# A nanobody against a Pseudomonas N-acetyltransferase domain

The starting design was a nanobody that lay across helices, loops and strands of an N-acetyltransferase domain-containing protein from Pseudomonas, using all three CDRs and part of its framework. All structures and binding outcomes here were computed rather than measured.

Target sequence: MLALHTEQLYFRTMVESDWPLFLRLHSEPQTMQFVFGEIAEEQIRKGFDHRLPAWTPQSEHWLCLVVVDKASEQELGVSGFRILSPGHAEVGTLLLPEFQGKGFGTESRRAIIDYAAAIGLESLESTVTDGNIASCKVLEKCGFVFERRVPHAYQIGDQWFDDLIYQLRLT

Starting nanobody: EVQLVESGGGLVQAGGSLRLSCVASGIRVGRSKIAWYRQPPGNERDWVATIDGPFTNYADSVKGRFTVSRDNAKNTLYLQMNSLEPEDTATYYCWDLHRNIWGQGTLVTVSS

The predicted pose of the binder on its target:
């Protein structure tokens, strides 16, 4: 079982009993307003099941770690990455609304970056919906640099959203 | 390096069905966020659908009629288009978000 630690956090692999957490993360309007909008529960379940198999660098699915506060043992969200190509991965983090804006995002991202470097990855990228200022600031604090805009990346109702792509070199 | 090649376009009567293919090389479709876009004659490209791992999402104009799917063994993405309408006439493109790579497109014409 994979384990990572920071000053305030530890990380563990996601297991079947984490379904309520995963469902809540993908059902919260505040969390999802900048991530695809509403997703049917059946799709959320497929995403959850897709992430349960043991992860290795050869896996096509996300490494999905539950982020836990050491002091309270509260589960704050999920964080991890997926390998896009040899040496290159996409990182992602979702936190429950009550734990956003408290530094947990930055602390968890730094831990994920350190792990990615330790296993030999050469670069990371992250996709953020334009307008998600908090996520952009987390990326910038962690050394990510804006690369490009993806116009009209998806639609919710009559509204179109752009994605922003950020990059970080590890070597 | 990375290439996306669309096929399966053609002329179809309104109400009909058509399946488009997008064959990828240089990337694994199971690892990438890949989307279908379309460009109606004289208009800008519009987003149609996205597949990202097990997640799919669709533009309102095609929900319930179009389905995106993937065959990892063939490294191929599909767009199944049912109940086609003349407004669906467009050149259809697949697109890899991560590398900003577009295919060359395949023309779909829906006659009334």
């Amino acid at each position: 079982m994979l384990a990572l630690h920071t000053e305030q956090l530890y990380f563990r692999t996601m297991v079947e009993s984490d379904w309520p957490l995963f469902l809540r993360l993908h059902s919260e309007p505040q969390t999802m307003q900048f991530v695809f909008g509403e997703i049917a529960e059946e799709q959320i379940r497929k995403g959850f099941d897709h992430r349960l198999p043991a992860w290795t660098p050869q896996s096509e699915h996300w490494l999905c770690l539950v982020v836990v506060d050491k002091a309270s043992e509260q589960e704050l969200g999920v964080s991890g990455f997926r390998i896009l190509s040899p040496g290159h991965a996409e990182v992602g983090t979702l936190l429950l609304p009550e734990f956003q804006g408290k530094g947990f995002g930055t602390e968890s991202r730094r831990a994920i970056i350190d792990y990615a470097a330790a296993i030999g990855l050469e670069s990371l990228e992250s996709t953020v919906t334009d307008g998600n200022i908090a996520s952009c600031k987390v990326l910038e604090k962690c050394g990510f640099v804006f690369e490009r805009r993806v116009p009209h990346a998806y639609q919710i109702g009559d509204q179109w959203f752009d994605d922003l792509i950020y990059q970080l070199r590890l070597t | 390096e990375v290439q996306l090649v669309e096929s399966g376009g053609g002329l179809v009567q309104a109400g009909g069905s058509l399946r488009l293919s997008c064959v990828a090389s240089g990337i694994r479709v199971g690892r990438s966020k890949i989307a279908w876009y379309r460009q109606p004659p004289g208009n800008e490209r519009d987003w149609v659908a996205t597949i990202d791992g097990p997640f799919t999402n669709y533009a309102d104009s095609v929900k319930g009629r179009f389905t995106v799917s993937r065959d990892n063994a063939k490294n191929t993405l599909y767009l199944q288009m049912n109940s086609l309408e003349p407004e669906d006439t467009a050149t259809y493109y697949c697109w890899d978000l991560h590398r900003n790579i577009w295919g060359q497109g395949t023309l779909v014409t829906v006659s009334s």

Numbering is sequential along each chain, not by antibody convention. In CDR1, R31 hydrogen-bonded to the target's backbone and K33 paired with target D163. In CDR2, D52 paired with target R82, while P54 and F55 leaned against the target's helix around G47. CDR3 lay on the strands, and framework residues Y37 and W47 met the target's stretch from H152 to W160.

## The contacts at the loop surfaces

The first mutant changed R to T at position 28 and K to R at position 33. R28 had formed a salt bridge with target E60, and K33 had touched target F36 and D163. Predicted binding improved relative to the start, making this the running best. T28 only grazed E60, while R33 kept both partners. Arginine's broad guanidinium may suit an aromatic ring and a carboxylate together, but the contacts alone did not explain the gain.

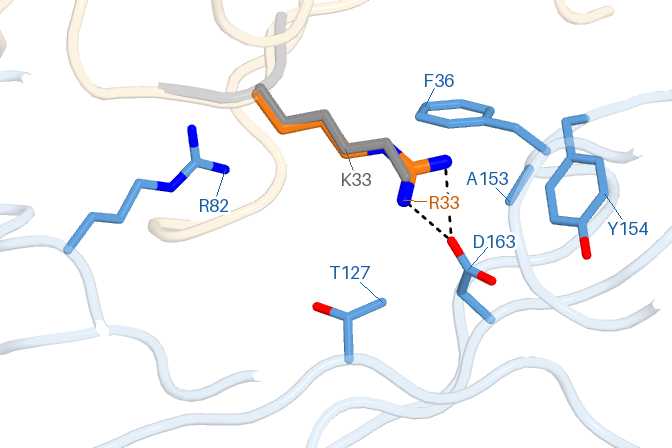
K to R at position 33 near target F36 and D163, with the old side chain gray, the new one orange and target residues blue. Throughout, dashed lines are the polar contacts of just the one model drawn; the discussion ignores those that don't recur across predictions.

Next came P to F at position 54 and R to F at position 99. The proline had rested on target K46, G47 and H50, and the arginine had hydrogen-bonded to target S85. The prediction was an improvement, and both changes were carried forward. F54 kept those helix contacts and added a backbone hydrogen bond to target Q43, while F99 covered target L84 and S85. Binder F55 also gained target H26 and F36, so more buried surface probably helped.

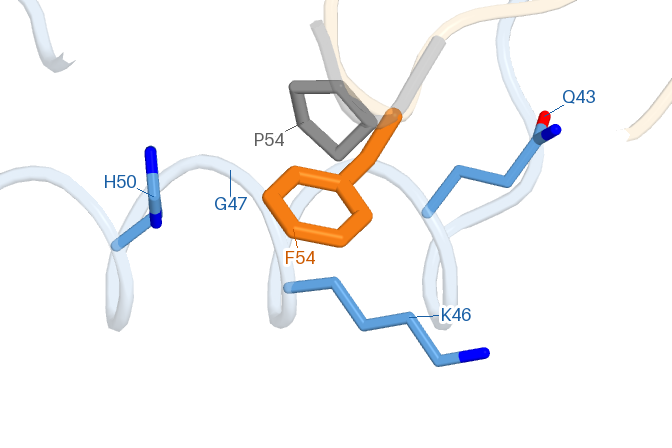
P to F at position 54, beside target Q43, K46, G47 and H50.

## Around target R82 and the neighbouring helix

The next mutant carried R to Y at position 31 and F to L at position 55. R31 had hydrogen-bonded to the backbone of target Q58, S59 and I83, and F55 had touched target H26, F36, I39 and Q43. Compared with the running best, the pair produced much looser predicted binding. Y31 lost those hydrogen bonds, and L55 reached only F36 and I39. Either loss could have mattered.

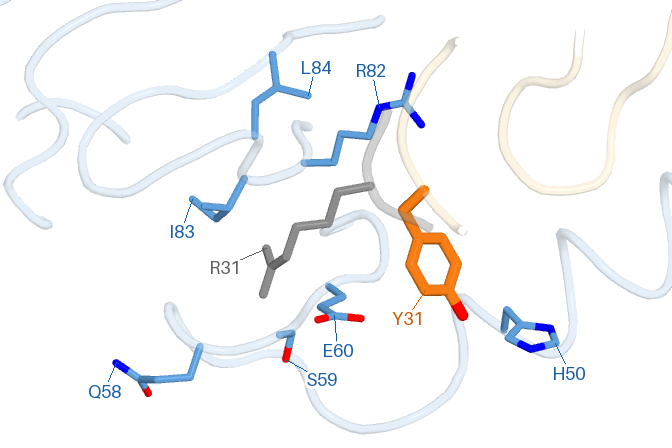
R to Y at position 31, among target Q58, S59, E60 and I83.

R to Q at position 31 came with D to G at position 52, replacing that same arginine and the aspartate paired with target R82. Judged against the running best, they greatly diminished modelled binding. Q31 bonded to target H50 instead of the backbone, and G52 made no lasting contact. Glutamine probably lacked arginine's reach, and glycine could not form the salt bridge.

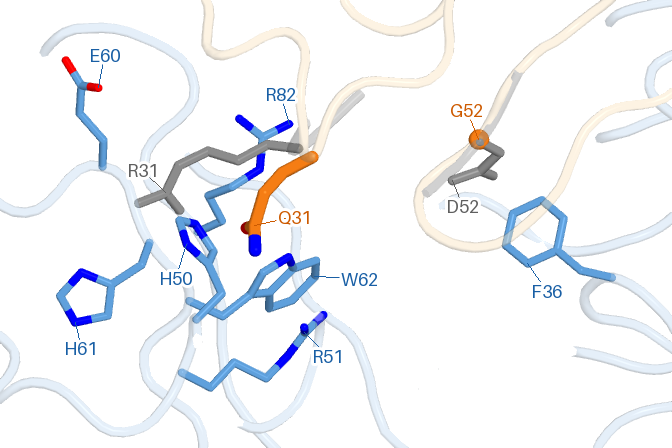
R to Q at position 31 and D to G at position 52 near target H50 and R82, with the old binder laid onto the new pose.

F to L at position 54 and L to I at position 97 altered residues lying against the target's helix and its I165, respectively. Predicted binding weakened sharply relative to the running best. L54 kept target K46 and H50 but lost G47 and the Q43 bond, while I97 traded I165 for target V150. Both remained hydrophobic, which suggested that shape mattered too.

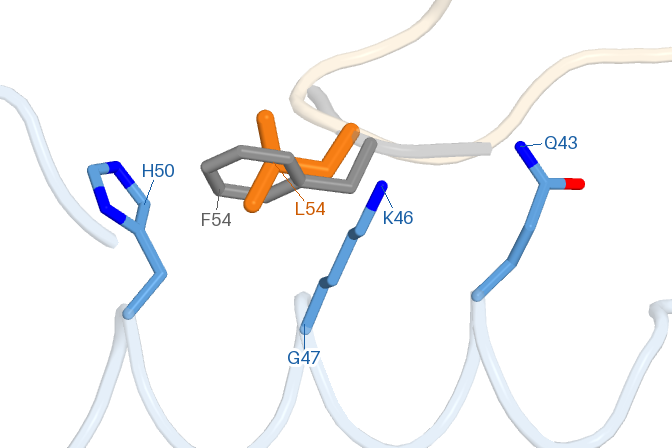
F to L at position 54, with target Q43, K46, G47 and H50.

Another mutant combined G to Q at position 53, where glycine had just brushed target R82, with F to H at position 54, on the helix. This was a large predicted setback. Q53 bonded to the backbone of target E60, but H54 lost target G47, and binder H98 lost its backbone bond to target R148. A side chain at 53 may have strained the turn, or the more polar ring may have fitted less well.

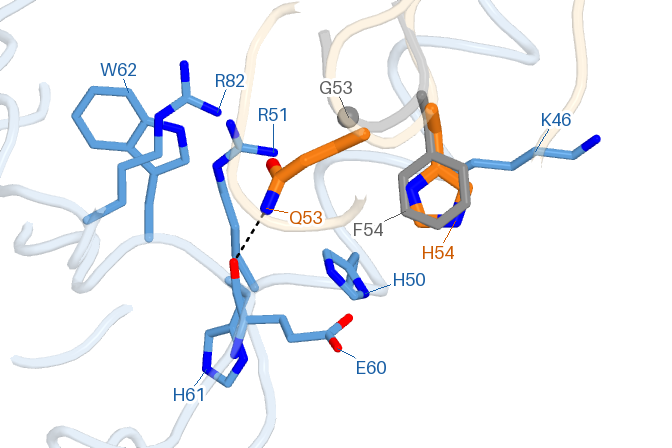
G to Q at position 53 and F to H at position 54, near target K46, H50, E60 and R82.

R to D at position 33 and N to D at position 100 replaced the partner of target F36 and D163 and a neighbour of target R148. Compared with the running best, they gave far looser computed binding. D33 paired with target R82 but sat close to target E90, and D100 simply stayed against R148. Losing the D163 bridge while approaching another carboxylate was the likely cost.

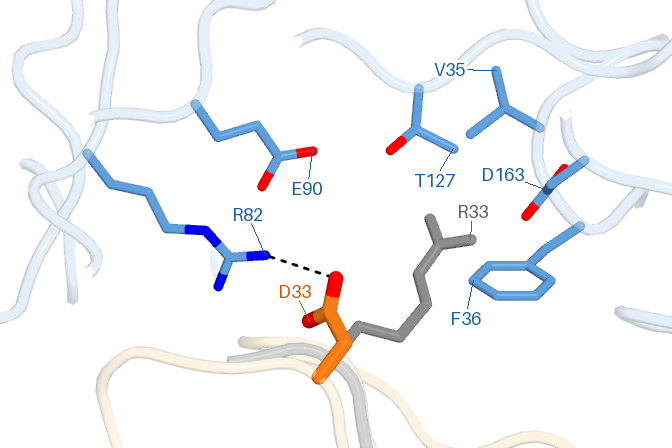
R to D at position 33, among target F36, R82, E90 and D163.

R to L at position 33 and D to S at position 52 replaced the residues bridging to target D163 and R82. Judged against the running best, expected binding was greatly diminished. The nanobody took a different pose, with L33 making no steady contact and S52 meeting target L84 and E125. The two salt bridges had plausibly helped set its orientation.

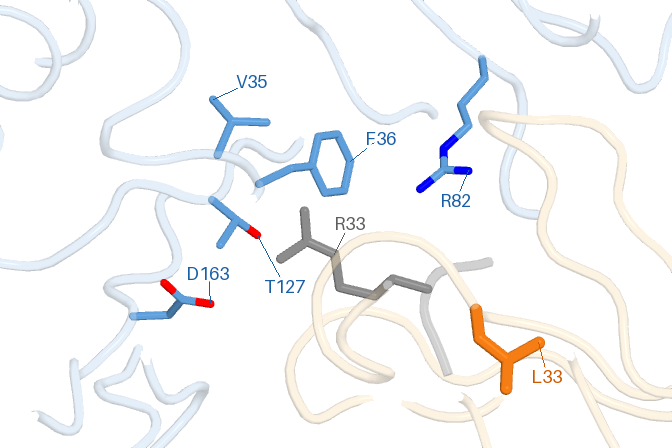
R to L at position 33, with target F36, R82 and D163.

T to V at position 28 and G to P at position 53 changed residues that had only skimmed target E60 and R82. Predicted binding fell far below the running best, and the nanobody could not be placed reliably. Such light contacts did not explain this, though proline may have forbidden a backbone shape that glycine allowed.

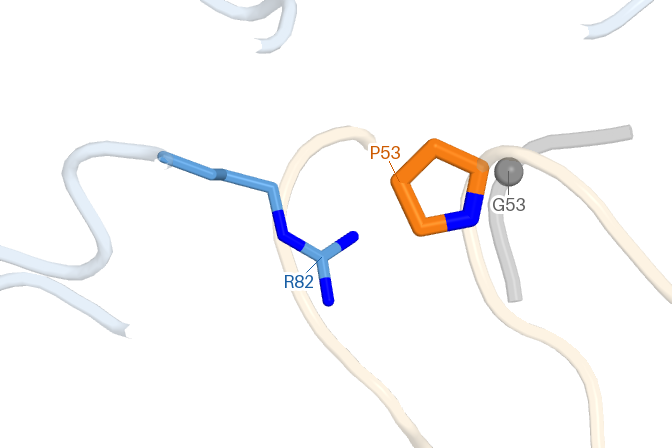
G to P at position 53, with target R82.

R to Y at position 31 returned with F to N at position 54, replacing the backbone-binding arginine and the ring on the helix. The computed result was a large setback. Y31 retained only target E60, and N54 hardly reached target H50. Tyrosine again seemed a poor substitute for arginine's several hydrogen-bond donors, and a small amide offered little packing surface.

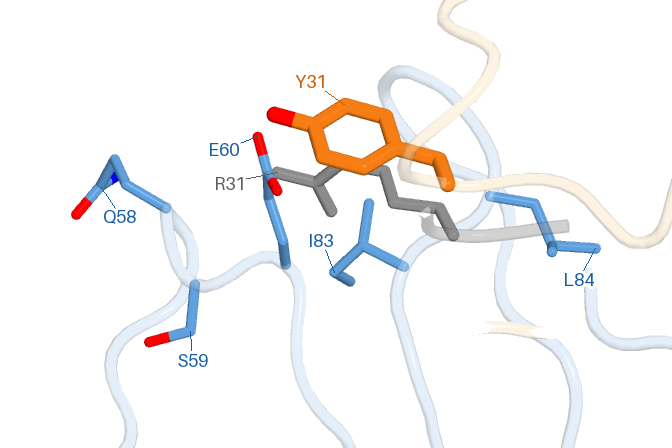
R to Y at position 31, beside target Q58, S59, E60 and I83.

D to R at position 52 and F to L at position 55 altered two residues touching target F36, the first also paired with target R82. Compared with the running best, they produced much looser predicted binding, and no trustworthy arrangement emerged. Repulsion between the new arginine and R82 was a reasonable suspect, although the smaller leucine could have contributed.

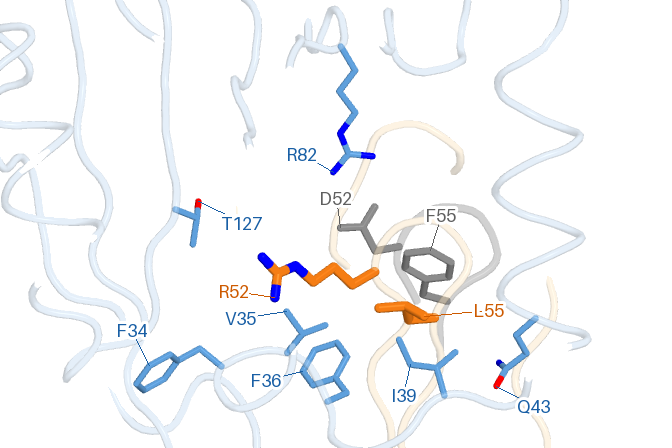
D to R at position 52 and F to L at position 55, with target F36, I39, Q43 and R82.

## The target's flanking loops and strands

G to F at position 30 was paired with N to R at position 57. The glycine had made no steady contact, while the asparagine had touched target F36 and bonded to its backbone. Judged against the running best, the pair improved predicted binding, and both were carried forward. F30 settled against target H50 and E60, and R57 kept the F36 interactions while reaching target Y154. Both added contact surface, so either could have supplied the gain.

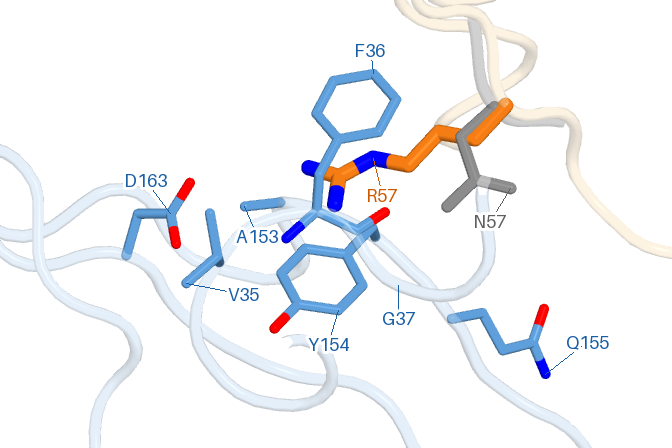
N to R at position 57, near target F36 and Y154.

F to H at position 30 and L to E at position 97 replaced that new ring and the leucine against target I165. Modelled binding weakened greatly relative to the running best. The pose changed, putting H30 by target V150 and D163, and E97 by target H50 and E60. A carboxylate was probably hard to accommodate in leucine's hydrophobic site.

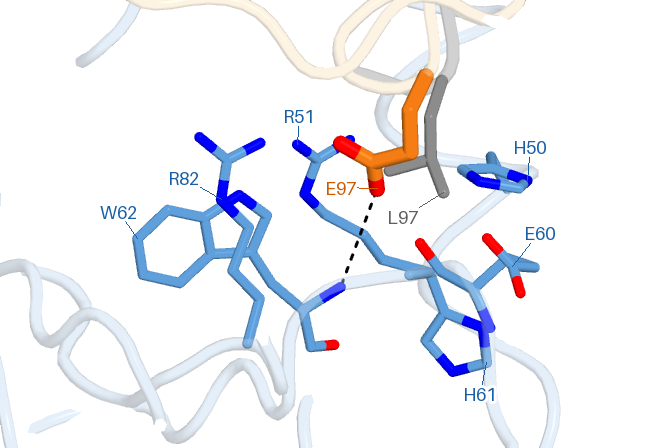
L to E at position 97 near target H50, E60, H61 and W62, with the old binder laid onto the new pose.

F to L at position 55 then came with R to K at position 57, both at sites touching target F36. The prediction was a setback. L55 lost target H26 and Q43, while K57 gained a bond to the backbone of target E38 but lost target Y154. The extra hydrogen bond apparently did not repay the lost packing.

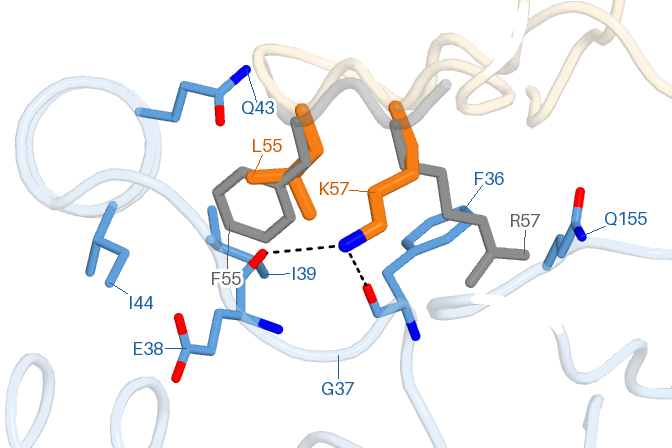
F to L at position 55 and R to K at position 57, with target F36, E38, I39 and Q43.

F to I at position 99 and N to E at position 100 replaced the ring over target L84 and S85 and the amide beside target R148. Compared with the running best, they gave looser predicted binding. E100 formed a salt bridge with R148, but I99 held no steady contact. The ring's packing may have been worth more than the new charge pair.

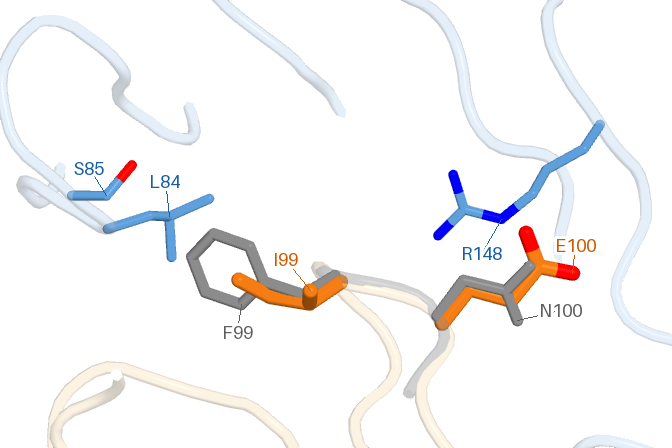
F to I at position 99 and N to E at position 100, with target L84, S85 and R148.

F to W at position 55 was combined with H to Y at position 98. F55 had touched target H26, F36, I39 and Q43, and H98 had hydrogen-bonded to target R82, E90, E125 and, through its backbone, R148. Judged against the running best, computed binding was greatly diminished. W55 lost Q43, and Y98 lost the bonds to E125 and R148. Binder D60 also came near the like charge of target D158, suggesting that the larger rings had nudged the whole interface.

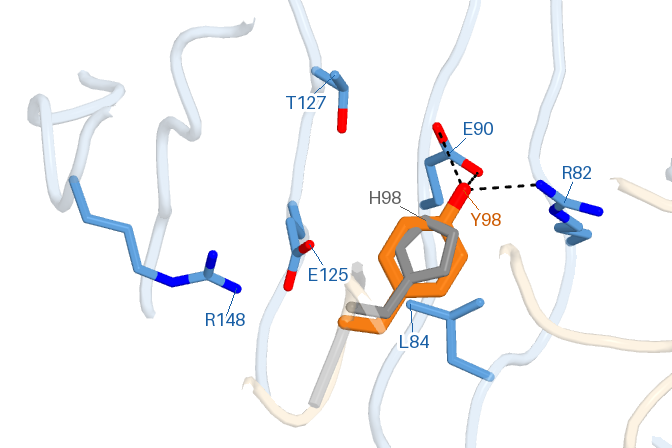
H to Y at position 98, among target R82, L84, E90, E125 and R148.

## The interface as a whole

The best design carried T28, F30, R33, F54, R57 and F99. It was predicted to bind far better than the start, with a confidently modelled interface.

Final nanobody: EVQLVESGGGLVQAGGSLRLSCVASGITVFRSRIAWYRQPPGNERDWVATIDGFFTRYADSVKGRFTVSRDNAKNTLYLQMNSLEPEDTATYYCWDLHFNIWGQGTLVTVSS

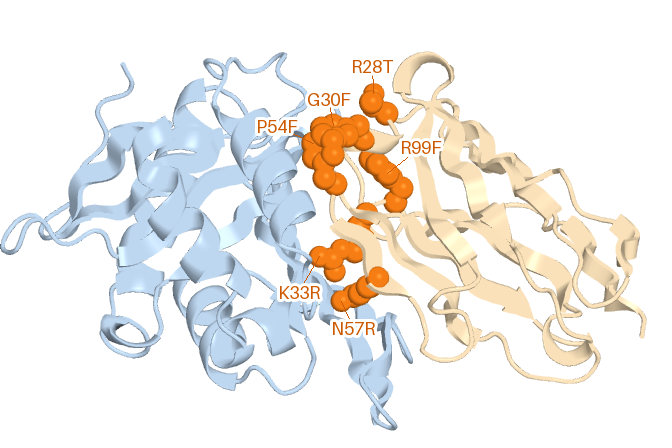
The final complex, with the target pale blue, the binder pale orange and side chains that differ from the start as orange spheres.

Changes always came in pairs, so preferences at single positions remained inferences. The predictions favored a polar centre on the binder: R31 donating hydrogen bonds to the target's backbone, R33 opposite target D163, D52 opposite target R82, and H98 among target R82, E90 and E125.

Around that centre they favored phenylalanines at binder positions 30, 54, 55 and 99, leucine at 97 against target I165, and arginine at 57 spanning target F36 and Y154. They disfavored mutants that removed or reversed the central charges, replaced glycine at 53, put a charge at 97, or swapped those phenylalanines for smaller, bulkier or more polar side chains.